# Nanobody mutations at the surface of a cyanobacterial PIN domain

The starting design was a nanobody (VHH) modelled against a PIN domain-containing protein from Cyanophyceae, on a patch of loops and helices that it reached with all three CDRs. All structures and outcomes described here came from computation, not experiment. Numbering is sequential along each chain and follows no antibody scheme.

Target: MKVIIDTNVLIAANGRDCPQVTPKCQLRTGQYLRDIKENGIIVIDNQWLILKEYRNKVNQTGQPGIGDAFLKWVLTNQTNSQRCQQVKIHPSEDNSFQEFPDDPQLKKFDPSDRKFVAVALAAQDCPPIINAVDSDWAEFYEALTIYGISIEFLCGEIVSPQTTQAQVPNPP

Starting design: QVQLVESGGGLVRTGGSLRLSCAASGSDLRYLKFKWYRQAPGLQREWIATILVNGFVNYASSVEGRFTGSRENEETVYLYLNNLEPEDTAVYYCEVMVARTRERYWGQGTQVTVSS

In CDR1, Tyr31 lay against target Ile146 and Tyr147, while Lys33 and Lys35 hydrogen-bonded to the target backbone between Leu121 and Gln124. CDR2 faced target His90, Gln98 and Glu99. In CDR3, Ala99 rested on target Tyr147, and Arg102 bonded to the backbone of target Cys126 and Gly148. From the framework, Trp47 met target Gln124 and Glu64 formed a salt bridge with target Lys88.

Each design was made from, and compared with, the best so far, called the reference. All mutations were in the binder.

## The CDR2 and CDR3 contacts

When F56V was introduced, predicted binding weakened sharply. Phe56 had packed against target His90, Gln98 and Glu99, and the mutant could not be placed with confidence. Valine was probably too short to cover the same surface.

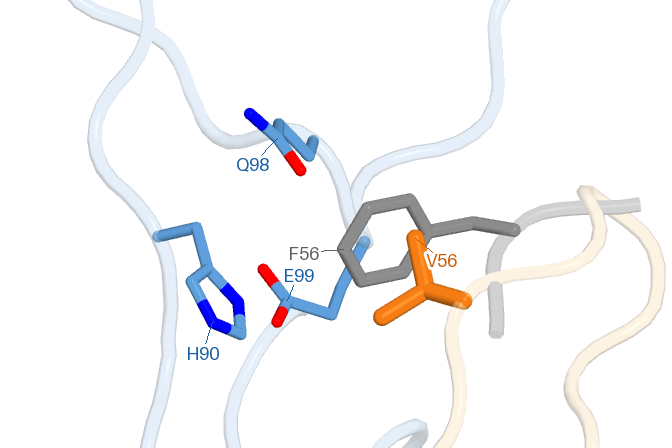
F56V beside target His90, Gln98 and Glu99, with the old side chain gray, the new one orange and target residues blue. In every panel, a dashed line is a polar contact in that particular model; the description keeps to bonds found in a majority of the models.

The computed effect of R100I was unfavorable. Arg100 had only grazed target Thr145 and Ile146, yet the isoleucine design had no reliable pose. Such marginal contacts did not explain the decline.

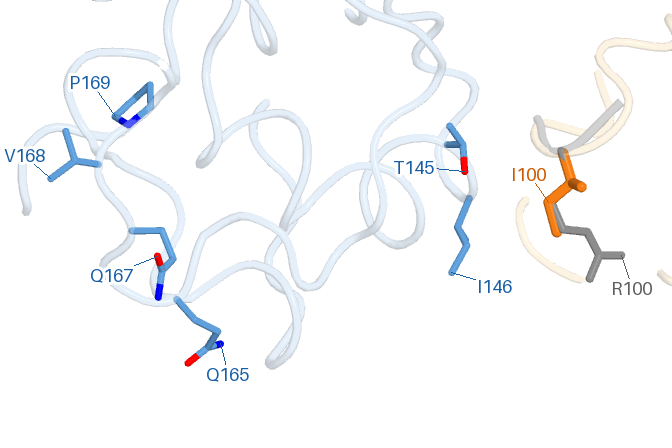
R100I near target Thr145, Ile146, Gln165 and Val168.

Predicted affinity after N58H + R102L was lower. Asn58 had hydrogen-bonded to target His90, and Arg102 to the backbone of target Cys126 and Gly148. Leucine cannot donate such bonds, but the pose was uncertain and neither mutation could be singled out.

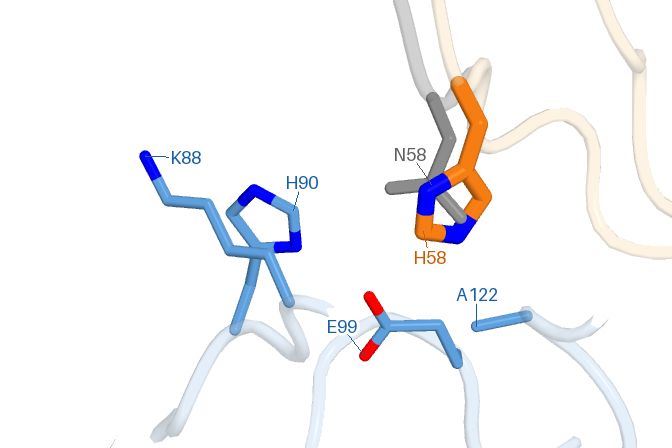
N58H among target Lys88, His90, Glu99 and Ala122.

For F56T, the prediction was that binding deteriorated greatly. No dependable placement was found. Threonine is shaped like valine and presumably also fell short of replacing the ring against target His90, Gln98 and Glu99.

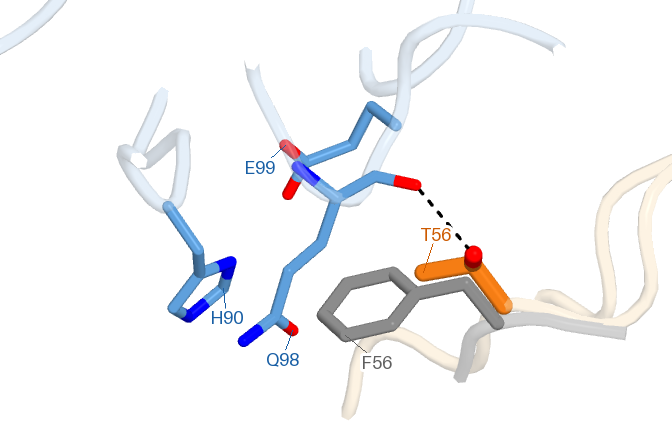
F56T facing target His90, Gln98 and Glu99.

With N54S + R100K introduced, modelled binding weakened. Asn54 had bonded to the backbone of target Gln98, which a shorter serine might not reach, while lysine kept the charge of the peripheral Arg100. The pose was unresolved, as was the share of each mutation.

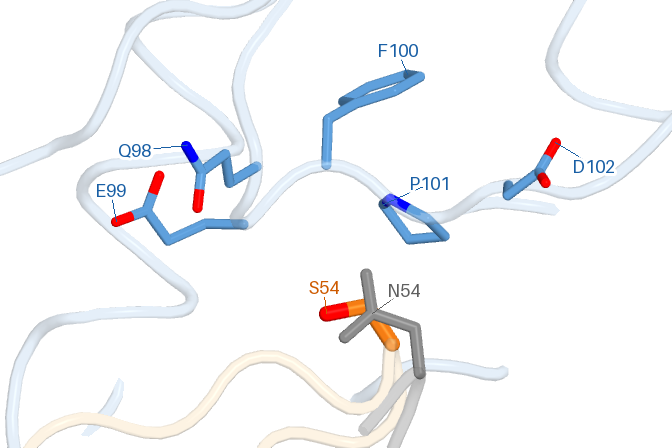
N54S by the target stretch from Gln98 to Asp102.

A99K + R104D had a strongly unfavorable predicted effect. Ala99 had sat against target Tyr147, and Arg104 had brushed target Gln124 and Asp125. Lysine may have crowded the first site, or aspartate may have been repelled by Asp125, but no trustworthy pose emerged to test either idea.

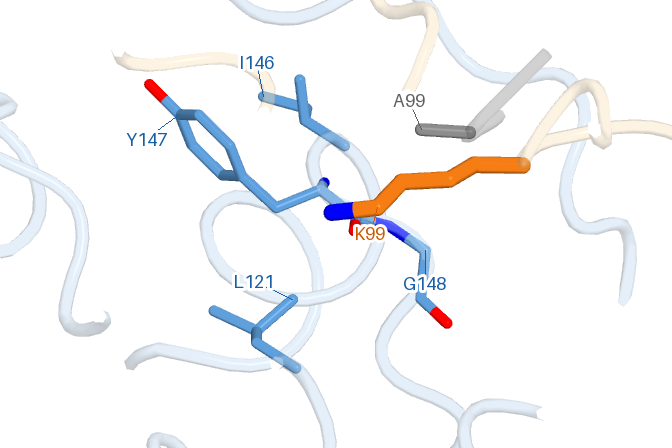
A99K, overlaid on the earlier design's pose, near target Leu121, Ile146, Tyr147 and Gly148.

Computed affinity following F56K + R104T was far lower. The design exchanged the ring on target His90, Gln98 and Glu99 for a flexible, charged chain and shortened the lightly engaged Arg104. Its position was uncertain, and any attraction between lysine and Glu99 apparently did not compensate.

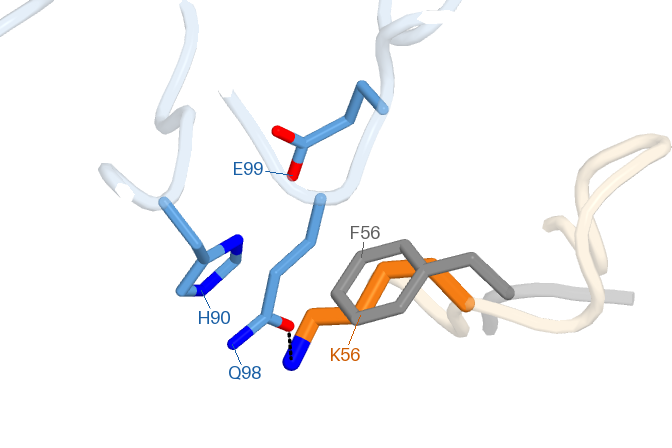
F56K next to target His90, Gln98 and Glu99.

In the case of N58Y, predicted binding held about steady. Tyrosine gave up the hydrogen bond to target His90, but bonded to target Glu99 and the Lys88 backbone and packed against His90, Glu99 and Ala122. The gains may simply have offset the loss, and the starting design remained the reference.

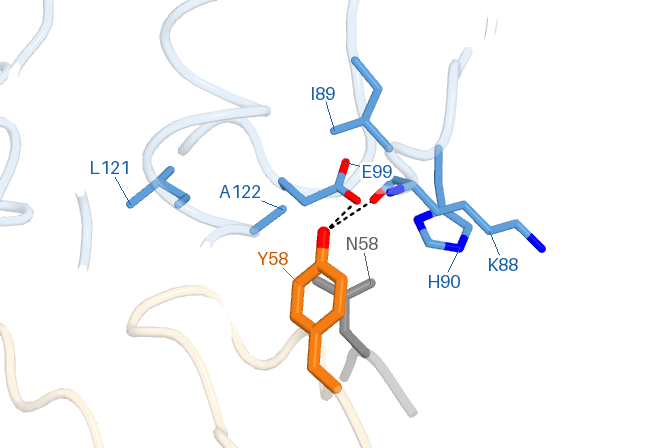
N58Y with target Lys88, His90, Glu99 and Ala122.

## The Gln124 loop and the His90 patch

When K35H was introduced, predicted binding improved greatly, and this design became the reference. His35 still packed against target Gln124, although this model lacked the backbone bond that lysine had made. Binder Arg104 now bonded to that backbone, and binder Asn58 gained a bond to target Glu99. A compact, mostly neutral ring may have fitted better than another positive charge beside binder Lys33.

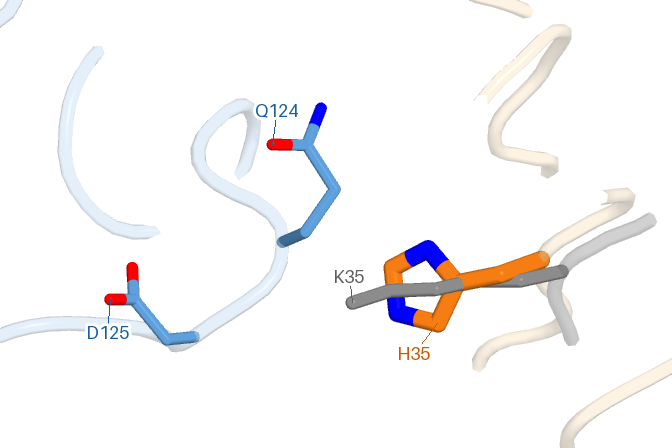
K35H beside target Gln124 and Asp125.

The modelled effect of F56Y + R104K was strongly unfavorable. The mutations altered both the ring on target His90, Gln98 and Glu99 and the arginine newly bonded to target Gln124. With no credible pose, their contributions could not be separated.

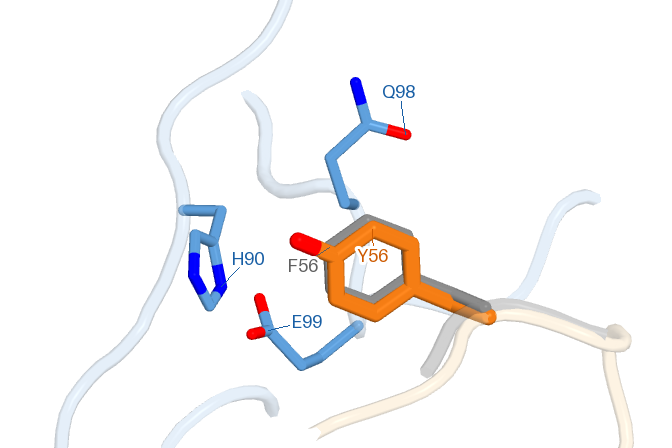
F56Y, from the design with R104K, near target His90, Gln98 and Glu99.

Predicted affinity after F56Y + R100K was much lower. Tyr56 kept the phenylalanine's packing and added a hydrogen bond to target His90, while Lys100, like arginine, only skimmed target Thr145 and Ile146. Binder Leu52 lost contact with target Leu121, but the contacts hardly accounted for so large a drop.

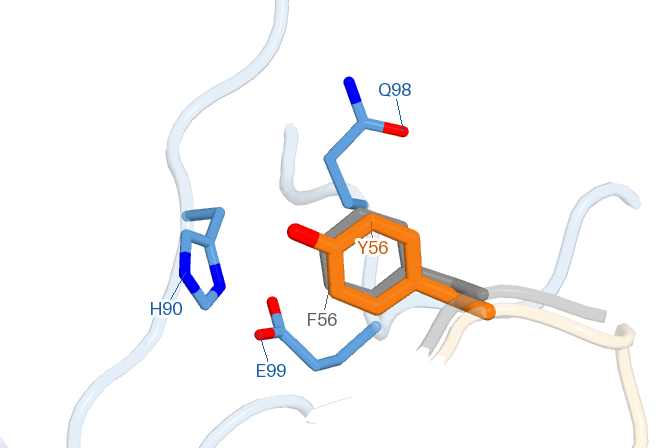
F56Y, from the design with R100K, near target His90, Gln98 and Glu99.

For F56I, computed binding deteriorated sharply, and the binder could not be reliably positioned. Isoleucine is hydrophobic but branched, which suggested that target His90, Gln98 and Glu99 needed the flat shape of phenylalanine as well as its nonpolar character.

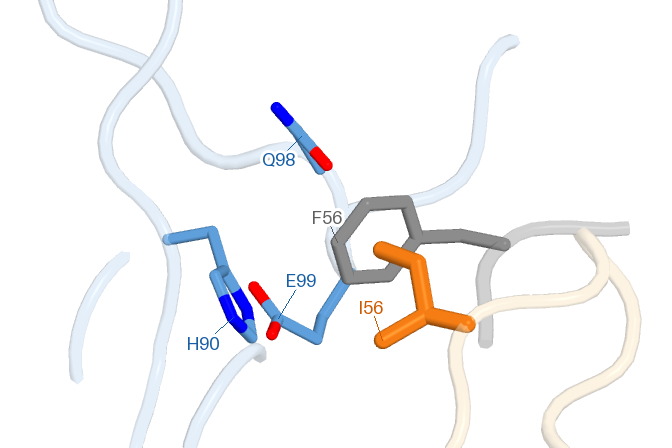
F56I against target His90, Gln98 and Glu99.

## CDR1 and CDR3 between Leu121 and Tyr147

With K33R introduced, predicted binding improved, and the mutation joined K35H in the reference. Arginine kept the bonds to the backbone of target Leu121 and Ala123 and also packed against Leu121. Binder Met97 gained contact with target Asp125 and Cys126, and Arg102 with target Ser150, while Leu52 left Leu121 and Arg104 lost its bond to Gln124. The added packing plausibly outweighed these losses.

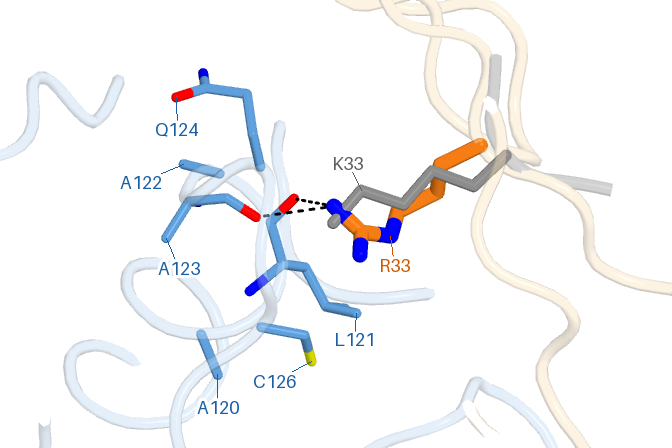
K33R near target Leu121, Ala123, Gln124 and Cys126.

Y31F had a strongly unfavorable computed effect. Phenylalanine still lay on target Ile146 and Tyr147. Binder Met97 lost its packing, while Leu52 and Arg104 recovered their earlier contacts. The result pointed to a role for the tyrosine hydroxyl that these contacts did not reveal.

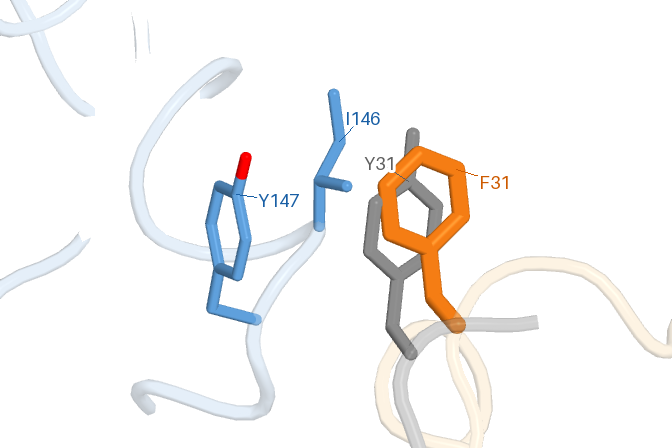
Y31F against target Ile146 and Tyr147.

Modelled affinity following R102Y was far lower. Arginine had bonded to the backbone of target Cys126 and Gly148 and packed on Ser150, whereas tyrosine merely brushed Gly148, Ile149 and Ser150. Binder Arg33 gained contact with Cys126, but Met97 lost its packing. The rigid ring probably could not reproduce the guanidinium group's bonds to backbone carbonyls.

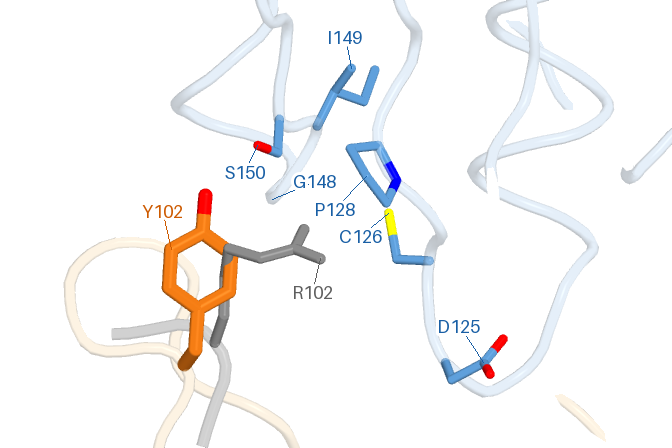
R102Y near target Cys126, Gly148, Ile149 and Ser150.

In the case of Y31I, predicted binding deteriorated greatly. Isoleucine retained target Ile146 but no longer met Tyr147. Binder Leu52 regained target Leu121, and Met97 lost target Asp125. Together with Y31F, this suggested that hydrophobic bulk alone could not replace tyrosine.

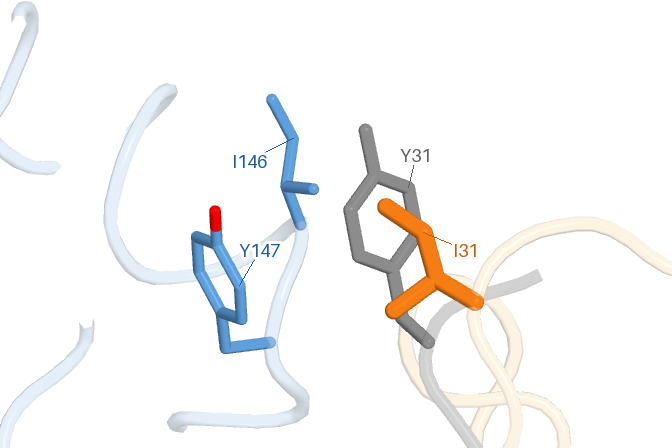
Y31I beside target Ile146 and Tyr147.

When R33I + R100Y was introduced, predicted binding improved, and both mutations entered the reference. Ile33 gave up the backbone bonds to target Leu121 and Ala123, making only light contact with Leu121 and Tyr147. Where Arg100 had made no lasting contact, Tyr100 formed a main-chain hydrogen bond with target Ile146 and packed against Ile146, Gln165 and Val168.

Binder Arg30 and Tyr31 also engaged target Val168 and Pro169, while the Met97 packing and the Arg102 contact with Ser150 disappeared. Recruitment of the target's C-terminal segment may have explained the gain, although neither mutation was tested alone.

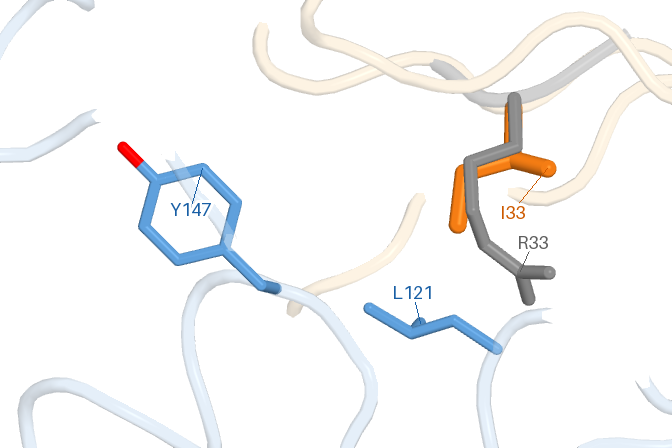
R33I near target Leu121 and Tyr147, with the old binder overlaid on the new pose.

The computed effect of R102I was strongly unfavorable. The bonds to target Cys126 and Gly148 vanished, and isoleucine found no persistent partner. Binder Arg30 and Tyr31 also released target Val168 and Pro169, suggesting that Arg102 helped to steady the wider interface.

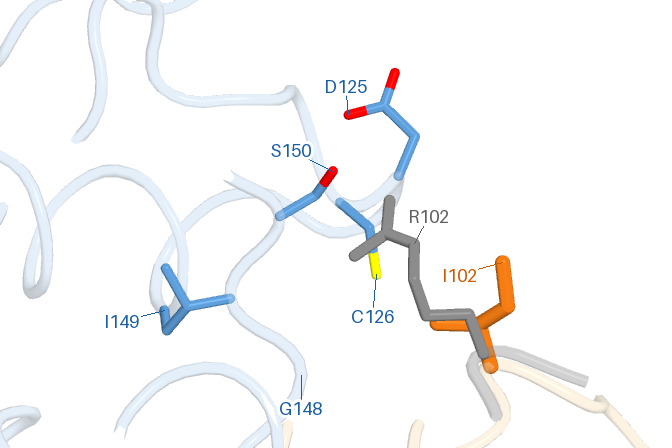
R102I near target Cys126, Gly148 and Ser150.

## The interface as a whole

The best design carried K33I + K35H + R100Y relative to the start and was predicted to bind far better.

Final design: QVQLVESGGGLVRTGGSLRLSCAASGSDLRYLIFHWYRQAPGLQREWIATILVNGFVNYASSVEGRFTGSRENEETVYLYLNNLEPEDTAVYYCEVMVAYTRERYWGQGTQVTVSS

In its confidently modelled complex, binder Asp28, Arg30, Tyr31 and Tyr100 engaged the target segment from Gln165 to Pro171. His35 and Arg104 both bonded to the backbone of target Gln124, and CDR2 kept its original contacts.

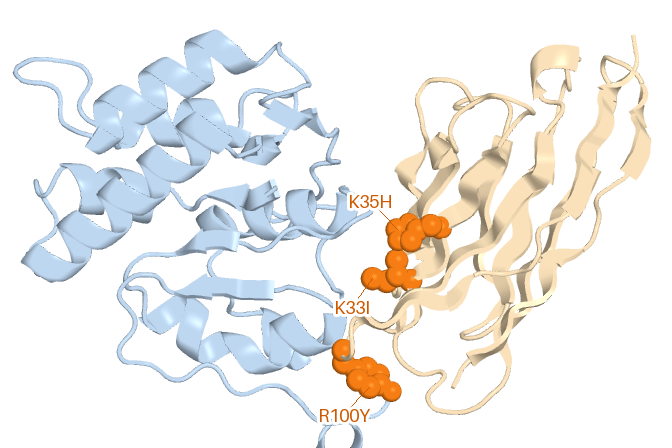
The final complex, with the target pale blue, the binder pale orange and side chains that differ from the start shown as orange spheres.

The predictions favored phenylalanine at binder position 56 against target His90, Gln98 and Glu99, tyrosine at 31 against Ile146 and Tyr147, and arginine at 102 to donate hydrogen bonds to the Cys126 and Gly148 backbone. They preferred compact histidine to lysine at 35, beside Gln124. Tyrosine at 100, reaching Ile146, Gln165 and Val168, was favored in combination with isoleucine at 33, and position 58 accepted either asparagine or tyrosine.

They disfavored branched side chains at 56, phenylalanine or isoleucine at 31, tyrosine or isoleucine at 102, and isoleucine at 100. Changes at Asn54, Ala99 and Arg104, and tyrosine or lysine at 56, fared poorly but were tested only in pairs, so the case against them was less certain.